# Designing a nanobody against a cyanobacterial putative restriction endonuclease domain

A protein surface built from strands and loops mixes nonpolar side chains with charges and exposed backbone. A binder gains by burying the nonpolar parts, but pays for every polar group that it strips of water and leaves without a partner. Our site poses this problem on a putative restriction endonuclease domain-containing protein from Cyanobacteriota.

Target sequence: MACPWAAVAPACALATSLSGARPKTAMSNSSINQGRILRNLMRLMDVTCGHSLYEVLPRGVQMWLPEQERGVYPDLIVVAGAPLLHDGQADRVLNPCVLFEILSDPTPSYSPEAAALPERGGLFRQCRAIPYLQAYVFVHQTEARVEQFYRADAEHLWGMTAQTGLDSVVELAITNARLPMMDIYAQVDSSLLV

Starting nanobody: QVQLQESGGGLVQAGGSLRLSCAASGSSFRILAMGWYRQAPGKEREQVAGINIGGSTKYADSVKGRFTISRDNDTVYLQMNSLKPEDTAVYYCAAVVIDFDSGGRLGEYWGQGTQVTVSS

A model of the two together, with the target as the first chain:
Amino acid sequence: MACPWAAVAPACALATSLSGARPKTAMSNSSINQGRILRNLMRLMDVTCGHSLYEVLPRGVQMWLPEQERGVYPDLIVVAGAPLLHDGQADRVLNPCVLFEILSDPTPSYSPEAAALPERGGLFRQCRAIPYLQAYVFVHQTEARVEQFYRADAEHLWGMTAQTGLDSVVELAITNARLPMMDIYAQVDSSLLV
Amino acid sequence: QVQLQESGGGLVQAGGSLRLSCAASGSSFRILAMGWYRQAPGKEREQVAGINIGGSTKYADSVKGRFTISRDNDTVYLQMNSLKPEDTAVYYCAAVVIDFDSGGRLGEYWGQGTQVTVSS
Repeated sequence: MACPWAAVAPACALATSLSGARPKTAMSNSSINQGRILRNLMRLMDVTCGHSLYEVLPRGVQMWLPEQERGVYPDLIVVAGAPLLHDGQADRVLNPCVLFEILSDPTPSYSPEAAALPERGGLFRQCRAIPYLQAYVFVHQTEARVEQFYRADAEHLWGMTAQTGLDSVVELAITNARLPMMDIYAQVDSSLLV
Repeated sequence: QVQLQESGGGLVQAGGSLRLSCAASGSSFRILAMGWYRQAPGKEREQVAGINIGGSTKYADSVKGRFTISRDNDTVYLQMNSLKPEDTAVYYCAAVVIDFDSGGRLGEYWGQGTQVTVSS
């Protein structure tokens, strides 16, 4: 009997990213909410992007930055068509078209200027050189807020849209996917979204 | 706007070959991926083959080794060899495109479909 969610990767191993290196604080709620948001995003992207022109790759798949000669792990990778692999390595993807980053807790105050900071926006800045990349999406854990940076033209100009509140809808610039904020934040602890 | 024009469908005996083509046209666009899909009567549309701008390809298990997708600029081809009656379907070309006339938005475009009929 085929599972109706068989197309969704079993990235529920997201809990394995929770290491003992963290300070002794009440960090479990933020880690749980990151996992819930990732699960929600994977489901939404799989349903809305279809299965034919895009492939949604879960956390754990490495993206290769050729100019920096290093691998990085975005929270979610969307590829138009099929993955282009660095040196034939099955886990080193070169051609993301959409990237998602779920902002860590504690999360610095977000602003367009903060996106240039190495700690928060450093990966986005490096990824802008990827010719395939059309959108980079930041998803907050501590409020219902999503910021989308999208490629406005071929000369690397980037626009930005933001959605705040559970009644809003994120319209991805590149897939025409509509992602209701209430679905992105489904089952997320609402006491942490203010 | 981007338009996709398909050609190459028709009737063929089992074991035969066909080559489908799909040309994309428009004023200002960049293709991120192109692919072939098919829909047999009473069945859901399924991906047959895809190719991205970097040349990476993907095939349905049912056509691997028999079908080959390739691309030359804005035209995609599907070479279909060793055709079986089960390959009978309407074949659609689709593309994911950056349309610079609409502010660089990503769009999905589909052709009208072309009938492939494989007789036993």

All structures and outcomes here come from calculation, and none from experiment. Numbering runs sequentially along each chain, without an antibody scheme, and residues belong to the binder unless marked as the target's. Each variant is made from and compared with the reference, the best design so far. The first reference is the starting nanobody, which has no reliable placement on the target.

1. With R30I, L32W and I53R, predicted affinity falls. Neither the start nor this variant of CDR1 and CDR2 docks convincingly, so contacts cannot explain the loss.

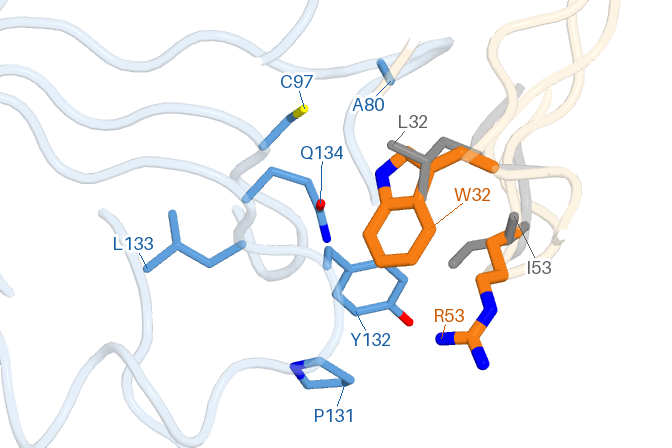
L32W and I53R near target C97, Y132 and Q134, with old side chains gray, new ones orange and target residues blue. Dashes in these pictures mark polar contacts in a single prediction; the description keeps to bonds found in a majority of the models.

2. N52F with R105K is disfavored by the calculation. CDR2 gains a ring and CDR3 keeps its charge, but the placement remains uncertain.

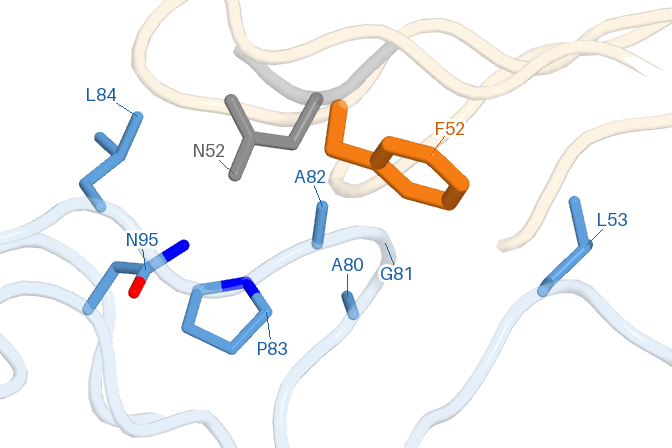
N52F with target A80, G81, A82 and L84.

3. R30Y, A33D and L106V bring a predicted loss. CDR1 becomes more negative, though there is no dependable structure to connect this to the result.

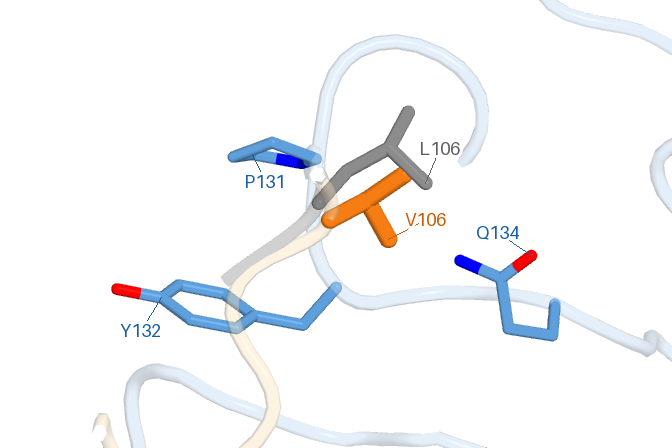
L106V with target P131, Y132 and Q134, the old binder superposed on the new pose.

4. After R30W, A94W and L106F, the modelled interaction gets weaker. These added aromatics yield no defined interface to interpret, and the start remains the reference.

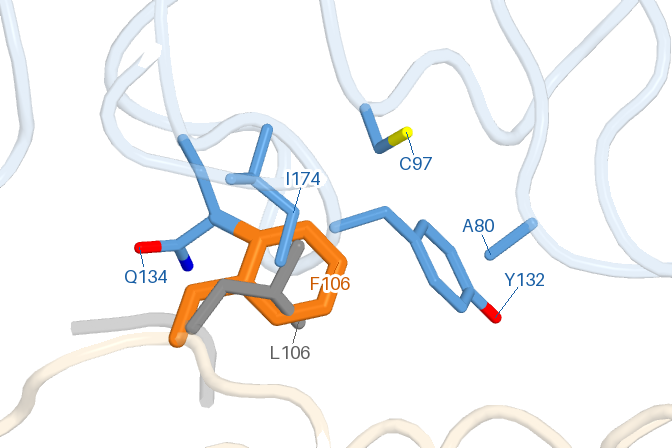
L106F with target C97, Q134 and I174, the old binder superposed on the new pose.

5. A33Y, G54M and S56M give a large predicted gain. A defined complex appears: Y33 in CDR1 lies on target A80 and G81, while in CDR2, M54 meets target Y132 and M56 meets target L84. The larger side chains probably bury surface that alanine, glycine and serine cannot reach, although their contributions cannot be separated. All three pass into the new reference.

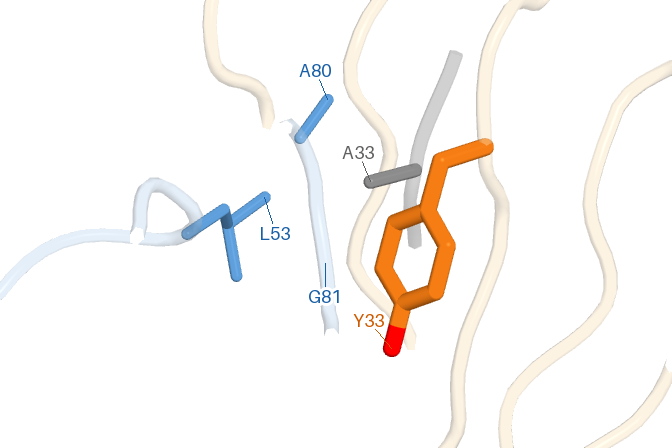
A33Y with target L53, A80 and G81.

6. With L32F, F100Y and E108A, predicted affinity falls sharply. In the reference, L32 rests on target Y132, and CDR3 places F100 against target D153 and A154 and E108 against target S52 and L53. The variant has no reliable placement, and any of the three mutations could be responsible.

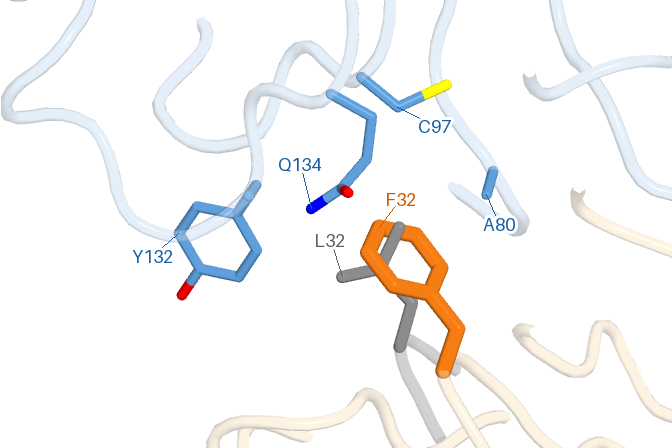
L32F with target A80, C97, Y132 and Q134.

7. I53R, M54W and G107H are strongly disfavored by the calculation. Beforehand, I53 and M54 both cover target Y132, and G107 in CDR3 grazes target Y54 and T175. Afterwards the docking is uncertain. Charge or bulk beside target Y132 may disrupt nonpolar packing, or histidine may not fit where glycine does.

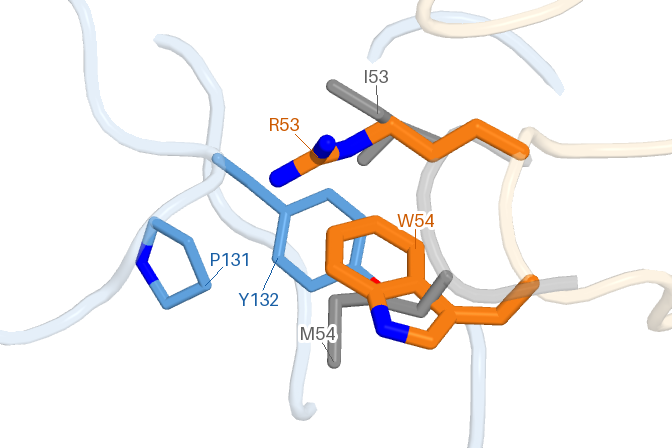
M54W and I53R with target P131 and Y132.

8. R30K, Y33A and M56S cause a large predicted loss. Position 30, near target R151 in the reference, stays positive, while the other mutations remove the side chains covering target A80, G81 and L84. The defined complex disappears, plausibly because of those two reversions. Retaining M54 is not enough to preserve it.

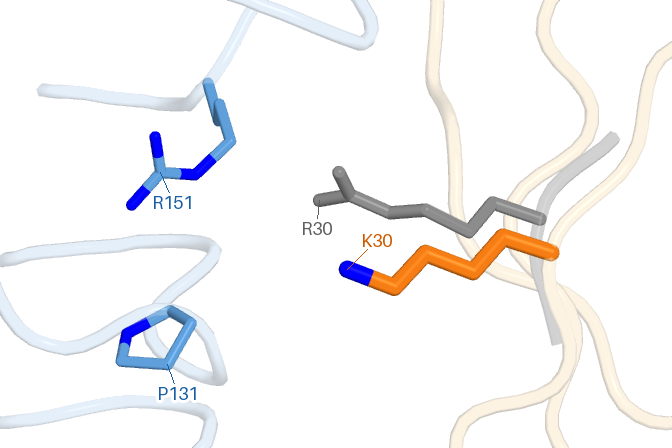
R30K with target P131 and R151.

9. Y33F, F100M and R105S make the modelled interaction much weaker. They remove the hydroxyl from the ring on target A80 and G81, the ring beside target D153 and A154, and an arginine that forms a salt bridge with target E171 and a hydrogen bond to the backbone of target L172. No trustworthy pose remains to show which matters most.

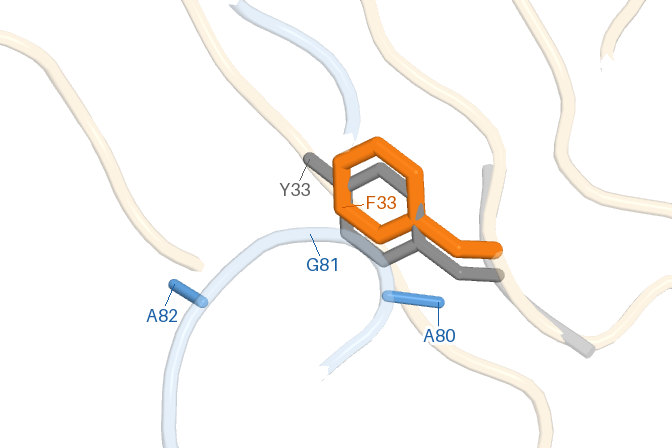
Y33F with target A80, G81 and A82.

10. With N52F, A94P and E108A, predicted affinity rises sharply, making this the reference. F52 gives up asparagine's hydrogen bond to target Y132, but still contacts target L84 and Y132 and adds target A82. At the base of CDR3, P94 touches target L53 as alanine does. A108 lies against target L53 and Y54, where glutamate lies against target S52 and L53. K58 also gains a hydrogen bond to the backbone of target P83. Nonpolar side chains plausibly suit these patches better than an amide and a carboxylate. However, N52F and E108A also occur in variants 2 and 6 respectively, so neither guarantees a gain.

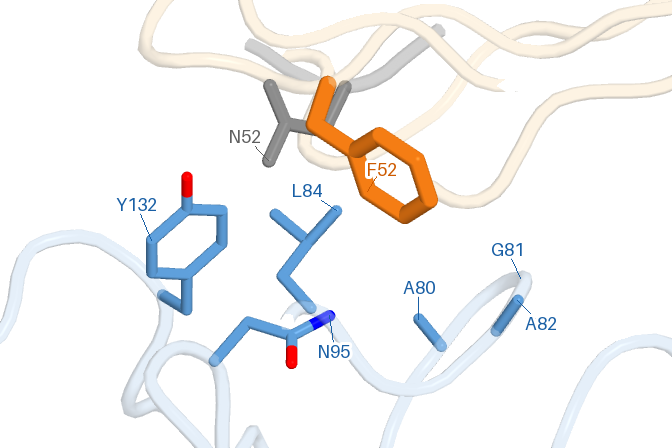
N52F with target A82, L84 and Y132.

11. I53V, G104M and L106Q produce a large predicted loss. In the reference, L106 in CDR3 nestles among target Y54, C97, Q134 and I174, and its backbone pairs with that of target A173 and T175. Q106 finds other hydrogen bonds but loses this pairing. M104 reaches target A152 and D153 but lacks glycine's backbone bond to target Q134. V53 stays on target Y132, while L32 slips off it. The new polar contacts seem a poor exchange for the original fit.

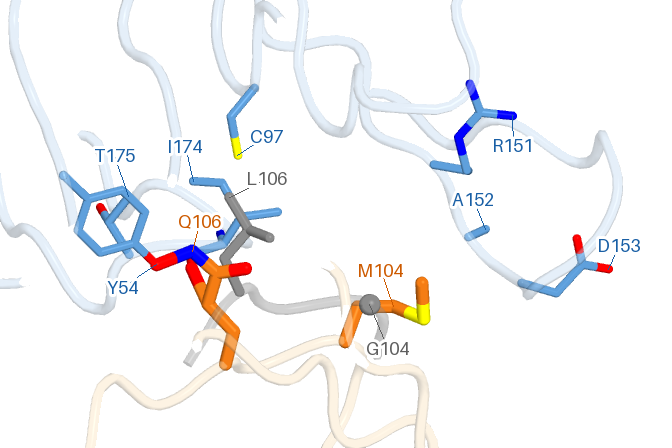
L106Q and G104M with target Y54, A152, D153, I174 and T175.

12. R30K and G104T leave predicted affinity essentially unchanged. K30 avoids arginine's close approach to the like-charged target R151. T104 keeps the backbone bond to target Q134 and touches target A152, which F100 releases, and R105 gains a salt bridge to target E171. These apparently helpful changes bring no net benefit, so the reference stays.

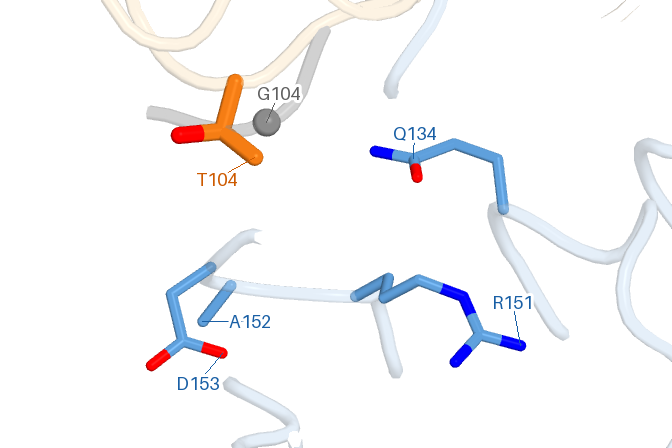
G104T with target Q134, R151, A152 and D153.

13. After A95W, L106V and G107T, the modelled interaction gets far weaker. Local contacts explain little: W95, like alanine, only brushes target L53, V106 keeps leucine's partners, and T107 adds a hydrogen bond to target T175. Elsewhere, L32 leaves target Y132 and F100 leaves target A152 and D153, suggesting that the loops sit differently.

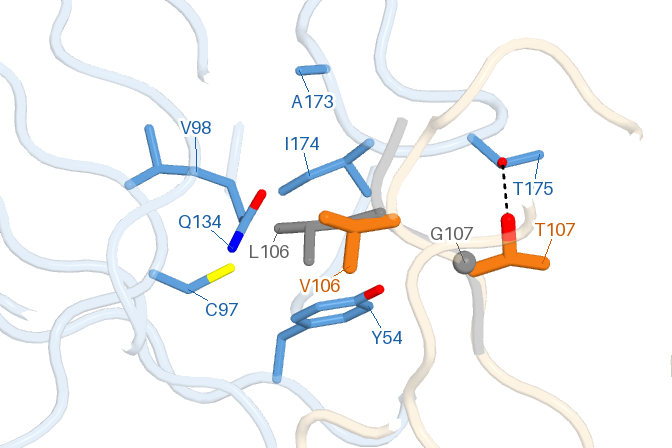
L106V and G107T with target Y54, C97, I174 and T175.

14. G104N, L106F and G107L are heavily disfavored by the calculation. The reference bonds to target Q134, A173 and T175 through this stretch of backbone, whereas the variant cannot be placed reliably. Enlarging all three residues may prevent such a close approach.

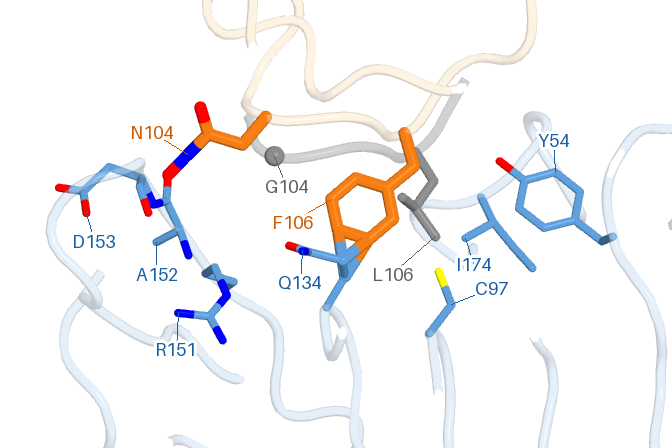
L106F and G104N with target Y54, C97, Q134 and A152.

15. With F100H, G104Q and L106Y, predicted affinity falls steeply. H100 has no lasting contact where phenylalanine covers target A152 to A154. Q104 bonds to the backbone of target A152, replacing the bond to target Q134. Y106 makes new hydrogen bonds but loses contact with target Y54 and C97 and the backbone pairing with target A173 and T175. As in variant 11, CDR3 appears to be displaced.

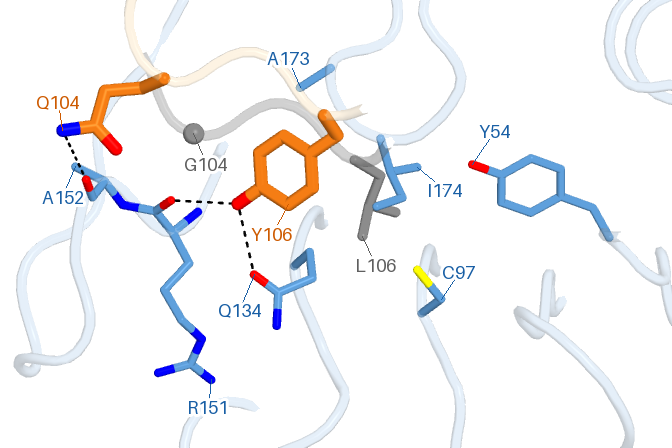
L106Y and G104Q with target Q134, R151, A152, A173 and I174.

16. I53L and M56Y give a predicted gain and are carried forward. Binder L53 keeps isoleucine's contact with target Y132, adds a backbone hydrogen bond to it and reaches target P131. Y56 covers target L84 and L94, as methionine does. Elsewhere, F52 picks up target G81 and R105 picks up target A173. A better match of shape is a likely reason, though neither mutation is tested alone.

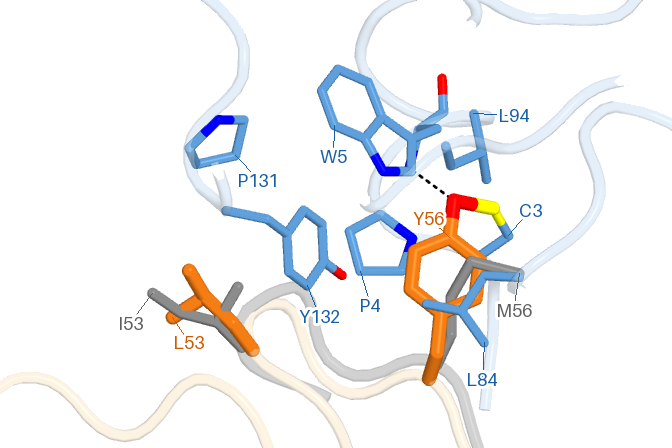
M56Y and I53L with target L84, L94, P131 and Y132.

17. L53W, M54W and Y56M lead to a large predicted loss. In the reference, binder L53 fits against target P131 and Y132, M54 only skims them, and Y56 covers target L84 and L94. The variant has no settled placement. Since earlier references dock with M56, crowding by the adjacent tryptophans is the likelier cause.

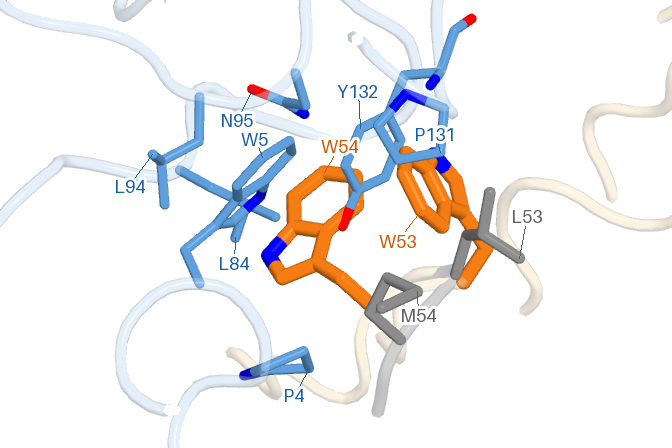
L53W and M54W with target P131 and Y132, the variant superposed on the earlier design's pose.

The best design overall is variant 16, with a predicted affinity far above the start's. It carries A33Y, N52F, I53L, G54M, S56Y, A94P and E108A, and its modelled interface is well defined.

Final nanobody: QVQLQESGGGLVQAGGSLRLSCAASGSSFRILYMGWYRQAPGKEREQVAGIFLMGYTKYADSVKGRFTISRDNDTVYLQMNSLKPEDTAVYYCPAVVIDFDSGGRLGAYWGQGTQVTVSS

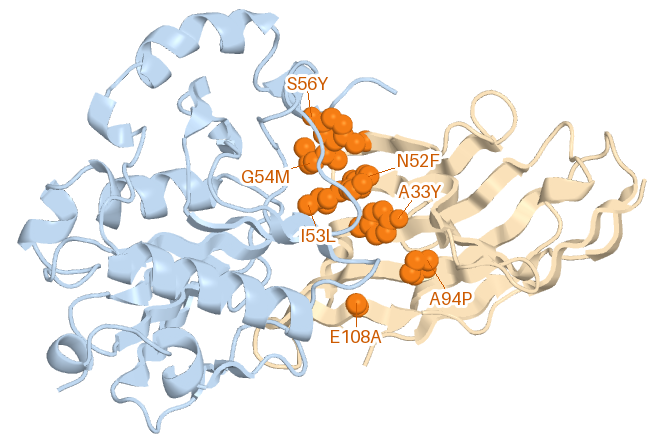
The whole final complex, with the target pale blue, the binder pale orange and side chains that differ from the start as orange spheres.

What does this target want from a binder? The predictions favor nonpolar cover for its loops: aromatics at binder positions 33, 52 and 56 over target A80 to A82, L84 and L94, and leucines at 32 and 53 beside target Y132. Around target L53, they favor compact, uncharged P94 and A108 alongside V96 and framework Y37 and W110. These preferences rest on combined mutations, so they are best read as a set.

In CDR3, the predictions favor keeping F100 against target R151 to A154, R105 near target E171, and leucine at 106 with its backbone paired to target A173 and T175. Glycine suits positions 104 and 107, although threonine appears tolerated at 104. They disfavor combinations that put arginine or tryptophan at binder position 53, put tryptophan at 54, or trade the fit of L106 for extra side-chain hydrogen bonds.